# A two-helix minibinder for a Dyella phasin

The target is a phasin family protein from Dyella.

Target sequence: MTKSQAAAPNGNIQAMSELARQSLTAMSGAYAAWLQDAGKVQAETVRFLNERFEKDMDLLTQFAHCRRPEEIAALQSKAFAALVSDYARESQTLFGLLGSLSTHGIERIQKLAVPPSPR

Starting binder: MSEEEEEEEEDEEDAELIDAIASVLAKAYMKDHKELKKNPGDPKVIFRVIILHLALQFVLRLVSLSL

The predicted pose of the binder on its target:
């Protein structure tokens, strides 16, 4: 630092006020972006739950046609494998969306850490 | 009471308990999914449906493995 940061008291107050305003603006923008991405997570989760419910109702109909215990066990085993696969795929989708939320928040905070250009 | 008699009685009670749990979970899952359709933006409803669905499927898997 080649020049003292001890500028006139009014200059220090103005500089702190400008930094505070810039920080609030950046934080507001990061929050808005986070809200948009959070809405995507919520919508995808609801979509997935509706899909699973429809599959579960279809499975109930298939179970109603089973006559023997071995038919029930075979159908349930197949359904369980599909369930695990569906949740695994959905988890990957949600982790991708959550990763995007974390990146947006970090980028906004990091932009606040960049000092203003000396002028 | 012998340990063998306690184990047999305990196994029968466990089977009845598992069946009762499965029935309760299924009813709750269907009820809460109906609520999800009415309030799809409510995070509490979303969370309950997920938990009930996973719990129900786990219990149903346990029942199936005993067949």
């Amino acid at each position: 630092m080649t020049k003292s940061q001890a500028a006139a008291p009014n200059g220090n107050i103005q500089a702190m006020s400008e930094l505070a305003r810039q920080s609030l603006t950046a934080m507001s923008g990061a929050y808005a972006a986070w809200l948009q991405d959070a809405g995507k997570v919520q919508a995808e989760t609801v979509r997935f739950l509706n899909e699973r419910f429809e599959k579960d109702m279809d499975l109930l109909t298939q179970f109603a046609h089973c006559r023997r215990p071995e038919e029930i066990a075979a159908l349930q085993s197949k359904a369980f494998a599909a369930l695990v696969s569906d949740y695994a795929r959905e988890s990957q989708t949600l982790f991708g969306l959550l990763g995007s939320l974390s990146t947006h928040g970090i980028e906004r905070i990091q932009k606040l850490a960049v000092p203003p250009s000396p002028r | 009471m012998s340990e063998e008699e306690e184990e047999e009685e305990e196994d029968e009670e466990d089977a009845e308990l598992i069946d009762a749990i499965a029935s309760v979970l299924a009813k709750a899952y269907m009820k809460d999914h109906k609520e999800l359709k009415k309030n799809p933006g409510d995070p509490k409803v979303i969370f309950r449906v997920i938990i009930l669905h996973l719990a129900l499927q786990f219990v149903l898997r346990l029942v199936s493995l005993s067949l």

All structures and effects described here are computational predictions, not measurements.

## Helix 2 and the nearby loops

The first mutant is I50P/L67E. Binder Ile50, in helix 2, rests against target Leu49, and the C-terminal Leu67 against target Ile72. Computed against the starting design, the outcome is strongly negative for binding. No reliable bound arrangement emerges. Proline may disrupt the helix, and glutamate suits a hydrophobic contact poorly. The start remains the running best.

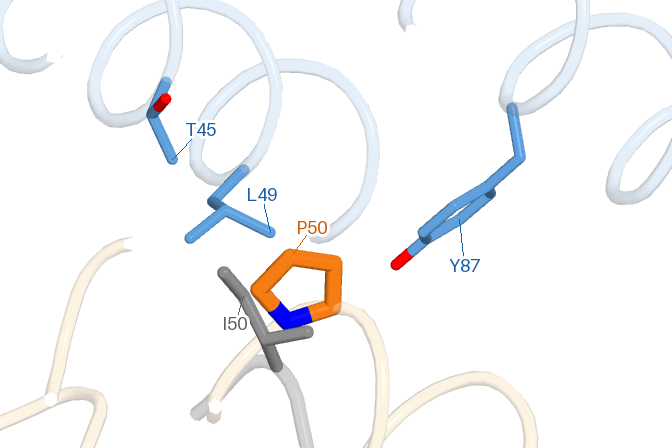
I50P near target Thr45, Leu49 and Tyr87, with the old side chain gray, the new one orange and target residues blue. Dashes in these pictures mark polar contacts in a single prediction; a bond that most other predictions lack is treated as absent in the text.

Q57H/V63I/L67I changes binder Gln57, which lies on target Leu83, Val63, which has no lasting contact, and Leu67, on target Ile72. The predicted consequence for complex formation is a gain, and this becomes the running best. His57 keeps Leu83 and hydrogen-bonds to target Asp56, while Ile67 covers target Pro69 as well as Ile72. Ile63 makes no steady contact. Either new interaction could help, but their contributions cannot be separated.

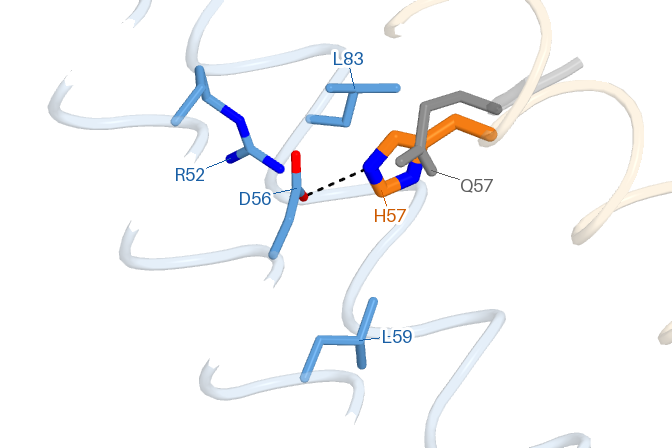
Q57H with target Arg52, Asp56, Leu59 and Leu83.

H33Q/H57I/S64N replaces binder residues that hydrogen-bond to the target: His33 to Asn50, His57 to Asp56 and Ser64 to Gln76. The model reports severely impaired binding. Gln33 preserves its bond, but Ile57 offers only packing, on target Leu83 and Tyr87, and Asn64 merely grazes Gln76. Binder Arg61 also loses Gln76, so the thinning of polar contacts is a plausible cause.

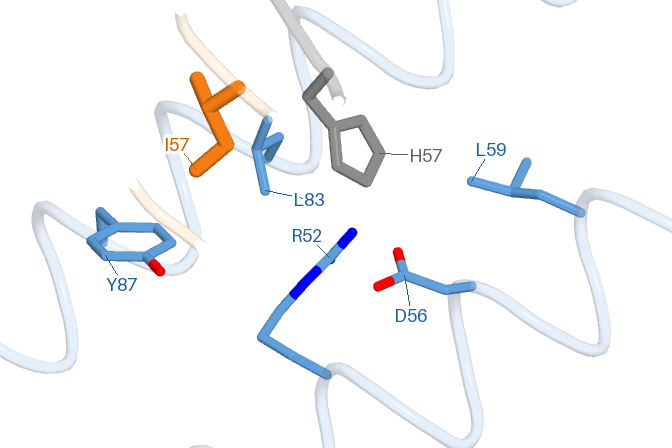
H57I with target Arg52, Asp56, Leu59, Leu83 and Tyr87.

In P40Y/L60N/S64V, binder Pro40 starts on target Val46 in the loop between the helices, Leu60 brushes target Gln76, and Ser64 hydrogen-bonds to it. The mutant likely disfavors complex formation. Tyr40 and Asn60 hardly reach the target. Val64 packs on target Ala73 and Gln76, but binder Ile67 leaves Pro69 and Ile72, suggesting a less well seated C-terminus.

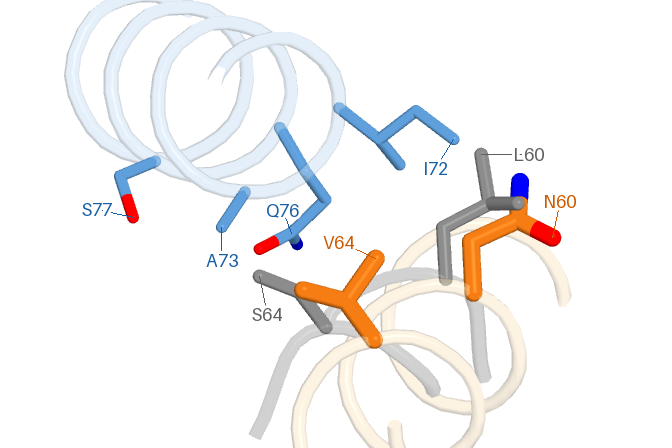
S64V and L60N with target Ile72, Ala73, Gln76 and Ser77.

L54F/H57Q alters binder Leu54, on target Tyr87, and His57, which contacts target Asp56 and Leu83. Carrying both, the design probably binds about as well as the running best, which stays in place. Phe54 retains Tyr87, and Gln57 retains both partners, including the hydrogen bond. Position 54 apparently accepts another large hydrophobe, and histidine may not be uniquely suited to 57.

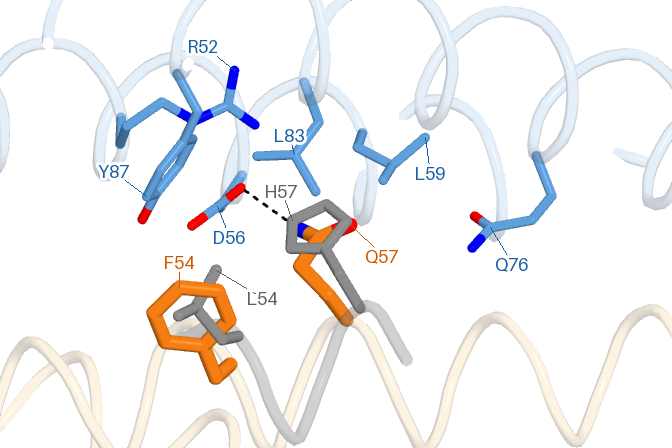
H57Q and L54F with target Arg52, Asp56, Leu59, Gln76, Leu83 and Tyr87.

## Around target Leu49, Phe53 and Tyr87

L36Q/L54S removes binder leucines that sit on target Leu49 and Tyr87, respectively. Relative to the running best, the computed result is heavily negative for binding. The model cannot place the binder with confidence. Polar side chains probably cover these nonpolar surfaces poorly, though either substitution could be responsible.

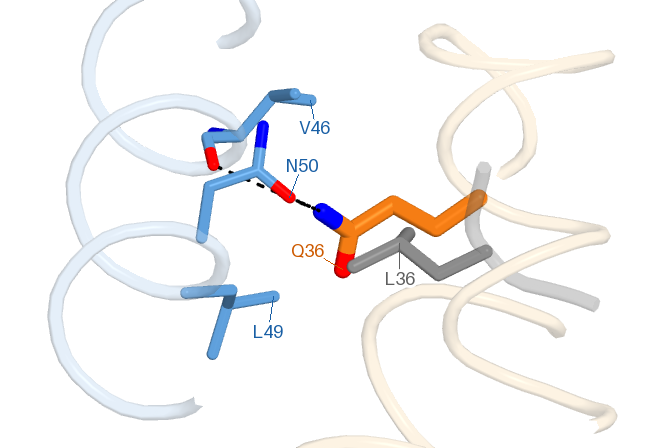
L36Q with target Val46, Leu49 and Asn50.

K37L/L54V/H57V involves binder Lys37, which skims target Asn50, Leu54 on target Tyr87, and His57 on target Asp56 and Leu83. For complex formation, the prediction is a large loss. Again there is no dependable bound structure. Valine is short and a weak helix former, so it may fail to reach Tyr87 from position 54, and it cannot supply the hydrogen bond from 57.

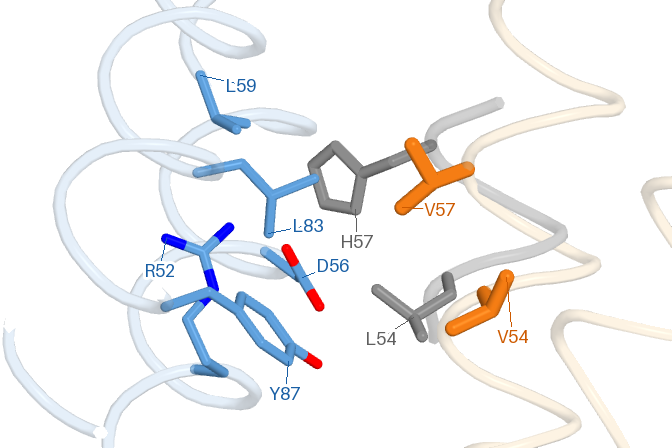
H57V and L54V with target Arg52, Asp56, Leu59, Leu83 and Tyr87.

I46Q/L60Y changes binder Ile46, packed on target Val46, and Leu60, at the edge of target Gln76. Modelled binding is badly impaired. Gln46 hydrogen-bonds to the backbone of target Gln42 and packs on Thr45, while Tyr60 still scarcely meets Gln76. Binder Ile67 loses Pro69 and Ile72. The new bond seemingly cannot repay the lost hydrophobic packing.

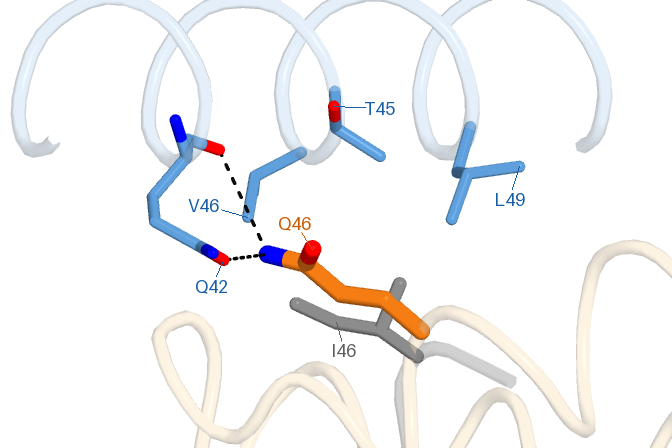
I46Q with target Gln42, Thr45, Val46 and Leu49.

In M30I/L36F/R61N, binder Met30 starts on target Phe53 and Met57, and Leu36 on target Leu49. Binder Arg61 hydrogen-bonds to target Gln76 and Ser77 and lies on Phe80. The combination likely disfavors the complex strongly. Ile30 keeps its partners, and Phe36 adds target Val46, which binder Ile46 loses. Asn61 barely reaches Gln76 and Phe80. Crowding at 36 or shortening at 61 could explain the result.

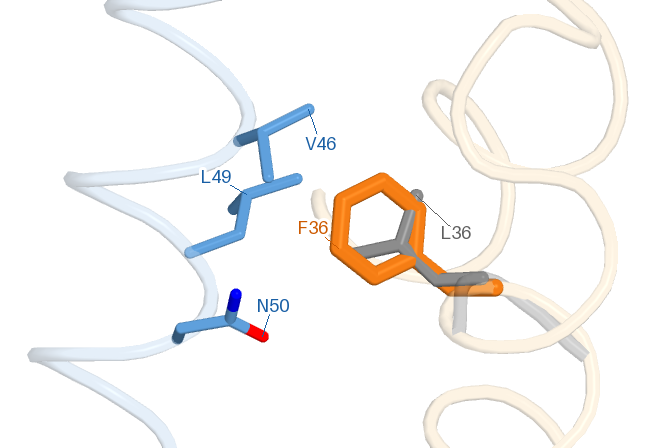
L36F with target Val46, Leu49 and Asn50.

## Helix 1 and binder position 64

D19R/Y29M changes two helix 1 residues. Binder Asp19 has no steady partner, while Tyr29 packs on target Phe53 and Asp56 and hydrogen-bonds to the latter. With these substitutions, the design is probably a stronger binder, and it becomes the running best. Met29 gives up the hydrogen bond but adds target Met57 to its packing. Arg19 lies on target Ala64, and binder Ile18 now meets target Phe63, Ala64 and Ile72. Binder Pro40 and Ile46 lose Val46, and His53 loses its bond to Asp56. The binder appears to resettle with more of helix 1 against hydrophobic surface, though neither substitution can be credited alone.

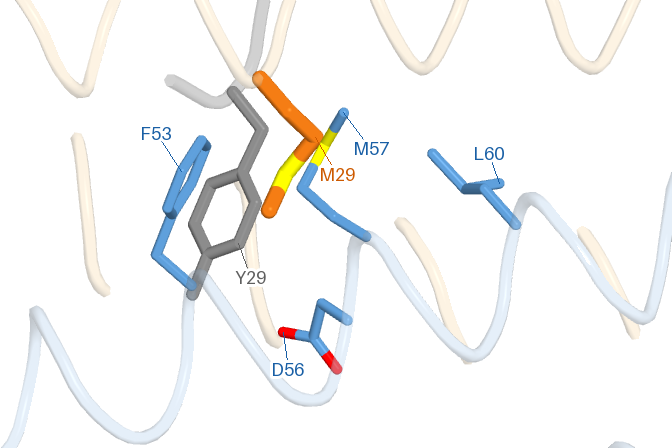
Y29M with target Phe53, Asp56, Met57 and Leu60, the old binder overlaid on the new pose.

L25F/H57I/S64M acts on this arrangement. Binder Leu25 touches target Leu60, and Ser64 now touches target Ile72 and Ala73. Binder His57 bonds to target Asp56 and packs on Ala79, Phe80 and Leu83. The computed effect against the running best is sharply negative for binding. No trustworthy complex results. Position 57 again loses its hydrogen-bonding group, and the larger residues at 25 and 64 may not fit.

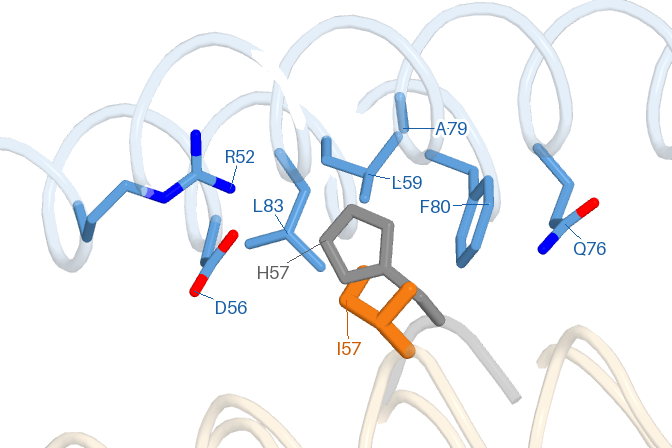
H57I with target Arg52, Asp56, Leu59, Gln76, Ala79, Phe80 and Leu83.

D32A/K37Q/S64V changes binder Asp32 and Lys37, neither in steady contact, and Ser64, on target Ile72 and Ala73. It makes no real difference to predicted complex formation, and the running best is kept. Ala32 stays clear of the target, Gln37 hydrogen-bonds to target Asn50, and Val64 adds target Gln76. Binder His57 loses Phe80 and binder Leu60 loses Gln76, so gains and losses may cancel.

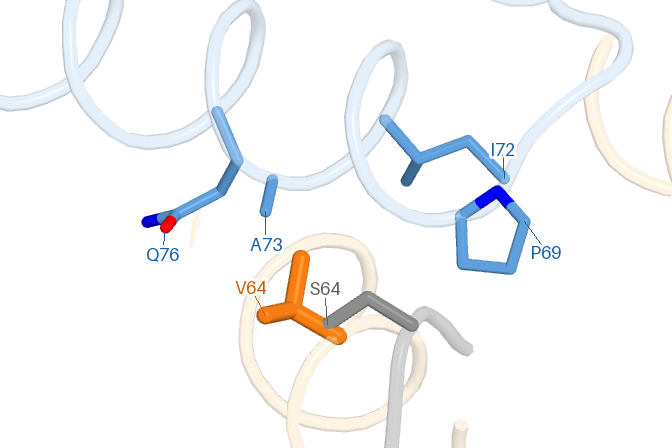
S64V with target Pro69, Ile72, Ala73 and Gln76.

M1S/M30I replaces binder Met1, which makes no lasting contact, and Met30, on target Phe53 and Met57. The model shows essentially unaltered binding, and the mutant is not carried forward. Ser1 remains free and Ile30 keeps the same partners. Either hydrophobe seems adequate at 30, which points to L36F or R61N as the source of the loss with M30I/L36F/R61N.

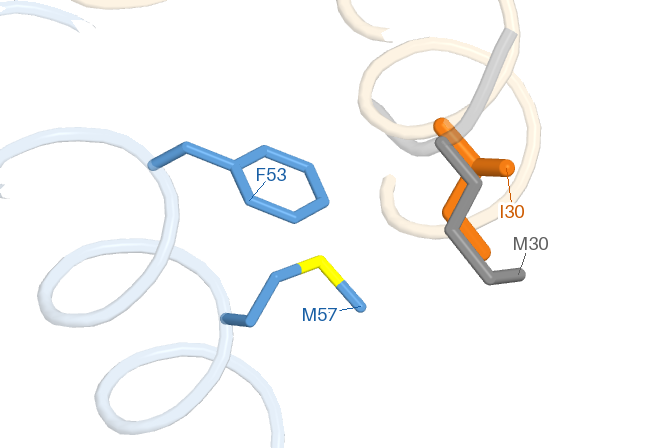
M30I with target Phe53 and Met57.

E8K/A20K/S64V combines changes at binder Glu8 and Ala20, both without steady partners, with another at Ser64, on target Ile72 and Ala73. It likely leaves complex formation about the same, so the running best stands. Neither lysine engages the target, and Val64 again adds Gln76 while binder Leu60 loses it. Valine appears tolerated in this arrangement, without a net benefit.

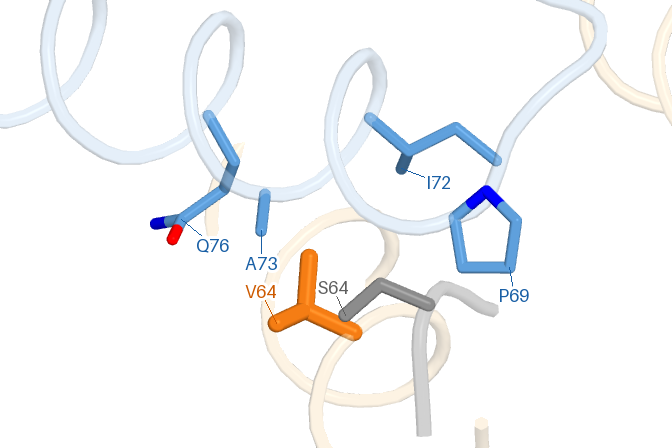
S64V with target Pro69, Ile72, Ala73 and Gln76.

## The patch at target Leu60, Phe63 and Ala64

R19L/A22G changes binder Arg19, on target Ala64, and Ala22, on target Phe63 and Ala64. Carrying this pair, the design is probably a much weaker binder than the running best. Leu19 keeps Ala64, but Gly22 only grazes target Leu60 and Phe63. Binder Ile18, Ile21 and Met29 each lose packing. Glycine removes a methyl group and makes helices more flexible, which could loosen this whole stretch.

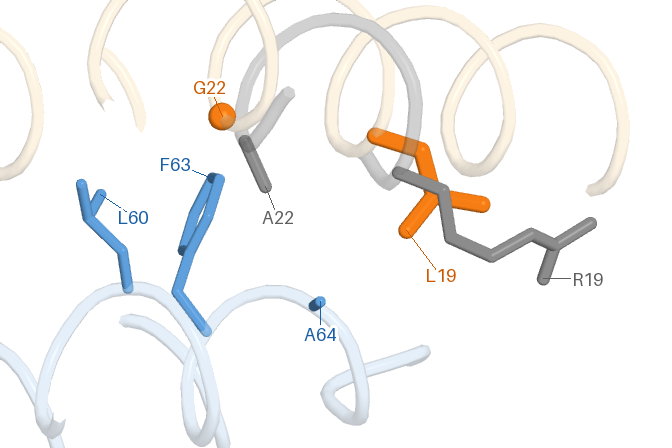
A22G and R19L with target Leu60, Phe63 and Ala64.

A22V/D32A enlarges the same binder Ala22, between target Phe63 and Ala64, and replaces the noncontacting Asp32. The calculated outcome is strongly negative for binding. Val22 keeps only Phe63, binder Ile18 loses target Ala64 and Ile72, and Ile21 loses Phe63. D32A appeared in a neutral mutant earlier, making valine the likelier cause. Its branched side chain may prop the helix away from the target.

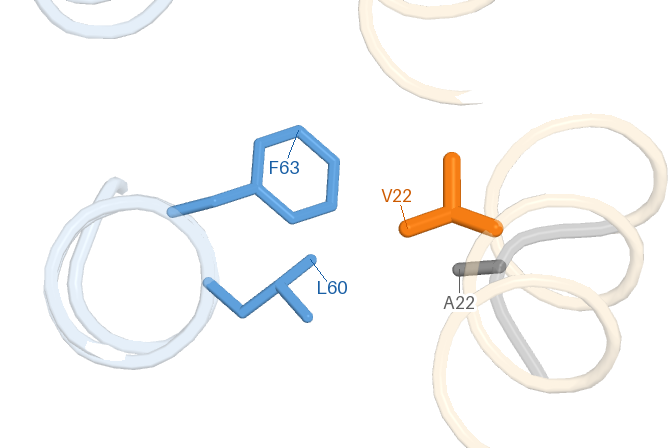
A22V with target Leu60 and Phe63, the old binder overlaid on the new pose.

P40T/L56R changes binder Pro40, now barely touching target Gln42 and Val46, and Leu56, packed on target Asp56 and Leu60. The expected consequence for the complex is a major loss. Thr40 stays marginal, and Arg56 finds no steady partner despite the nearby aspartate. Binder Ile21 and Ala22 lose Phe63, and binder Asp11 comes close to the like-charged target Glu70. Losing the leucine's packing may shift the binder off this patch.

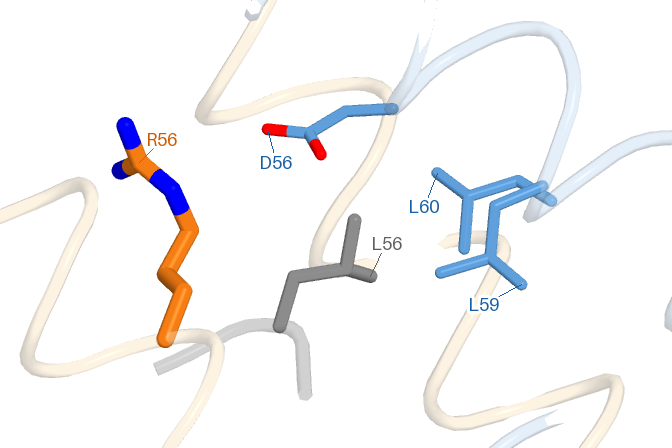
L56R with target Asp56, Leu59 and Leu60.

A22V/L25I/I46Q changes binder Ala22, on target Phe63 and Ala64, Leu25, on target Leu60, and Ile46, now on target Thr45. The model predicts impaired binding. Val22 again keeps only Phe63, Ile25 has no steady contact, and Gln46 packs on target Leu49. Binder Ile18 loses Phe63, Ala64 and Ile72, consistent with helix 1 being displaced. The contacts do not explain why the loss is smaller than with A22V/D32A.

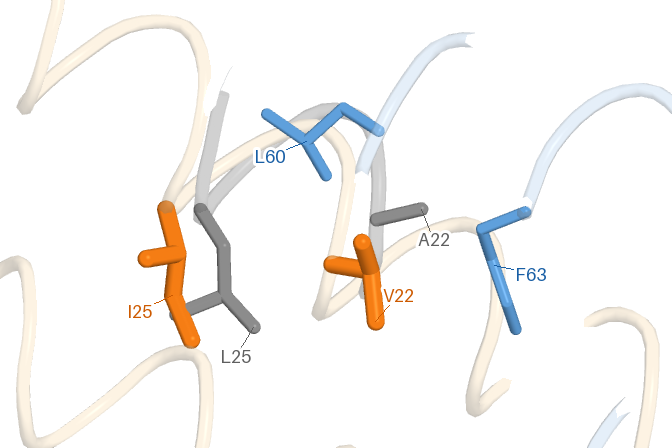
A22V and L25I with target Leu60 and Phe63, the old binder overlaid on the new pose.

## The complex as a whole

The best design overall carries D19R/Y29M/Q57H/V63I/L67I. It is predicted to bind better than the start, with a confidently modelled interface.

Best design: MSEEEEEEEEDEEDAELIRAIASVLAKAMMKDHKELKKNPGDPKVIFRVIILHLALHFVLRLISLSI

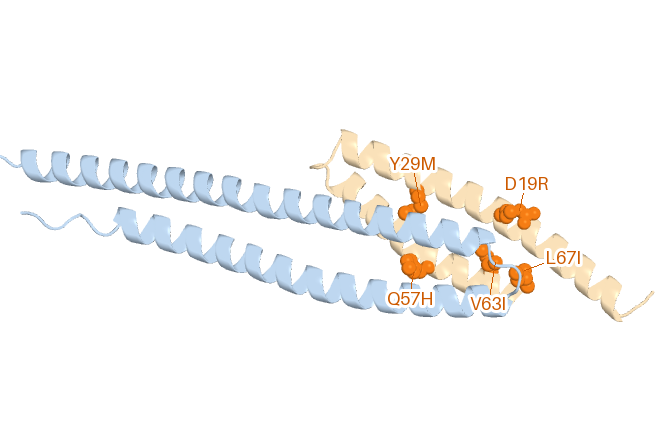
The whole final complex, with the target pale blue, the binder pale orange and side chains that differ from the start as orange spheres.

The predictions favor a mostly hydrophobic face spanning both binder helices. On helix 1, Ile18, Ile21, Ala22 and Leu25 cover the region of target Leu60, Phe63 and Ala64. Position 22 appears to need alanine's size, since mutants with glycine or valine all fare worse. Methionine at 29 and methionine or isoleucine at 30 suit target Phe53 and Met57. Binder Leu36, Val49 and Ile50 gather around target Leu49.

On helix 2, the models favor a large hydrophobe at 54, leucine at 56 and a hydrogen-bonding residue at 57, where histidine or glutamine can reach target Asp56 while packing on Leu83. Position 64 accepts serine or valine in the final arrangement, and Ile67 covers target Pro69 and Ile72. Binder Asp11 forms a salt bridge with target Arg68, although no mutant tests its value.

Because the substitutions come in groups, the cautions are inferences. The predictions argue against proline within helix 2, polar or charged replacements for the packing residues at 36, 46, 54 and 56, purely aliphatic residues at 57, and extra bulk at 22. Changes at the noncontacting positions 1, 8, 20 and 32 appear tolerated but offer no predicted gain.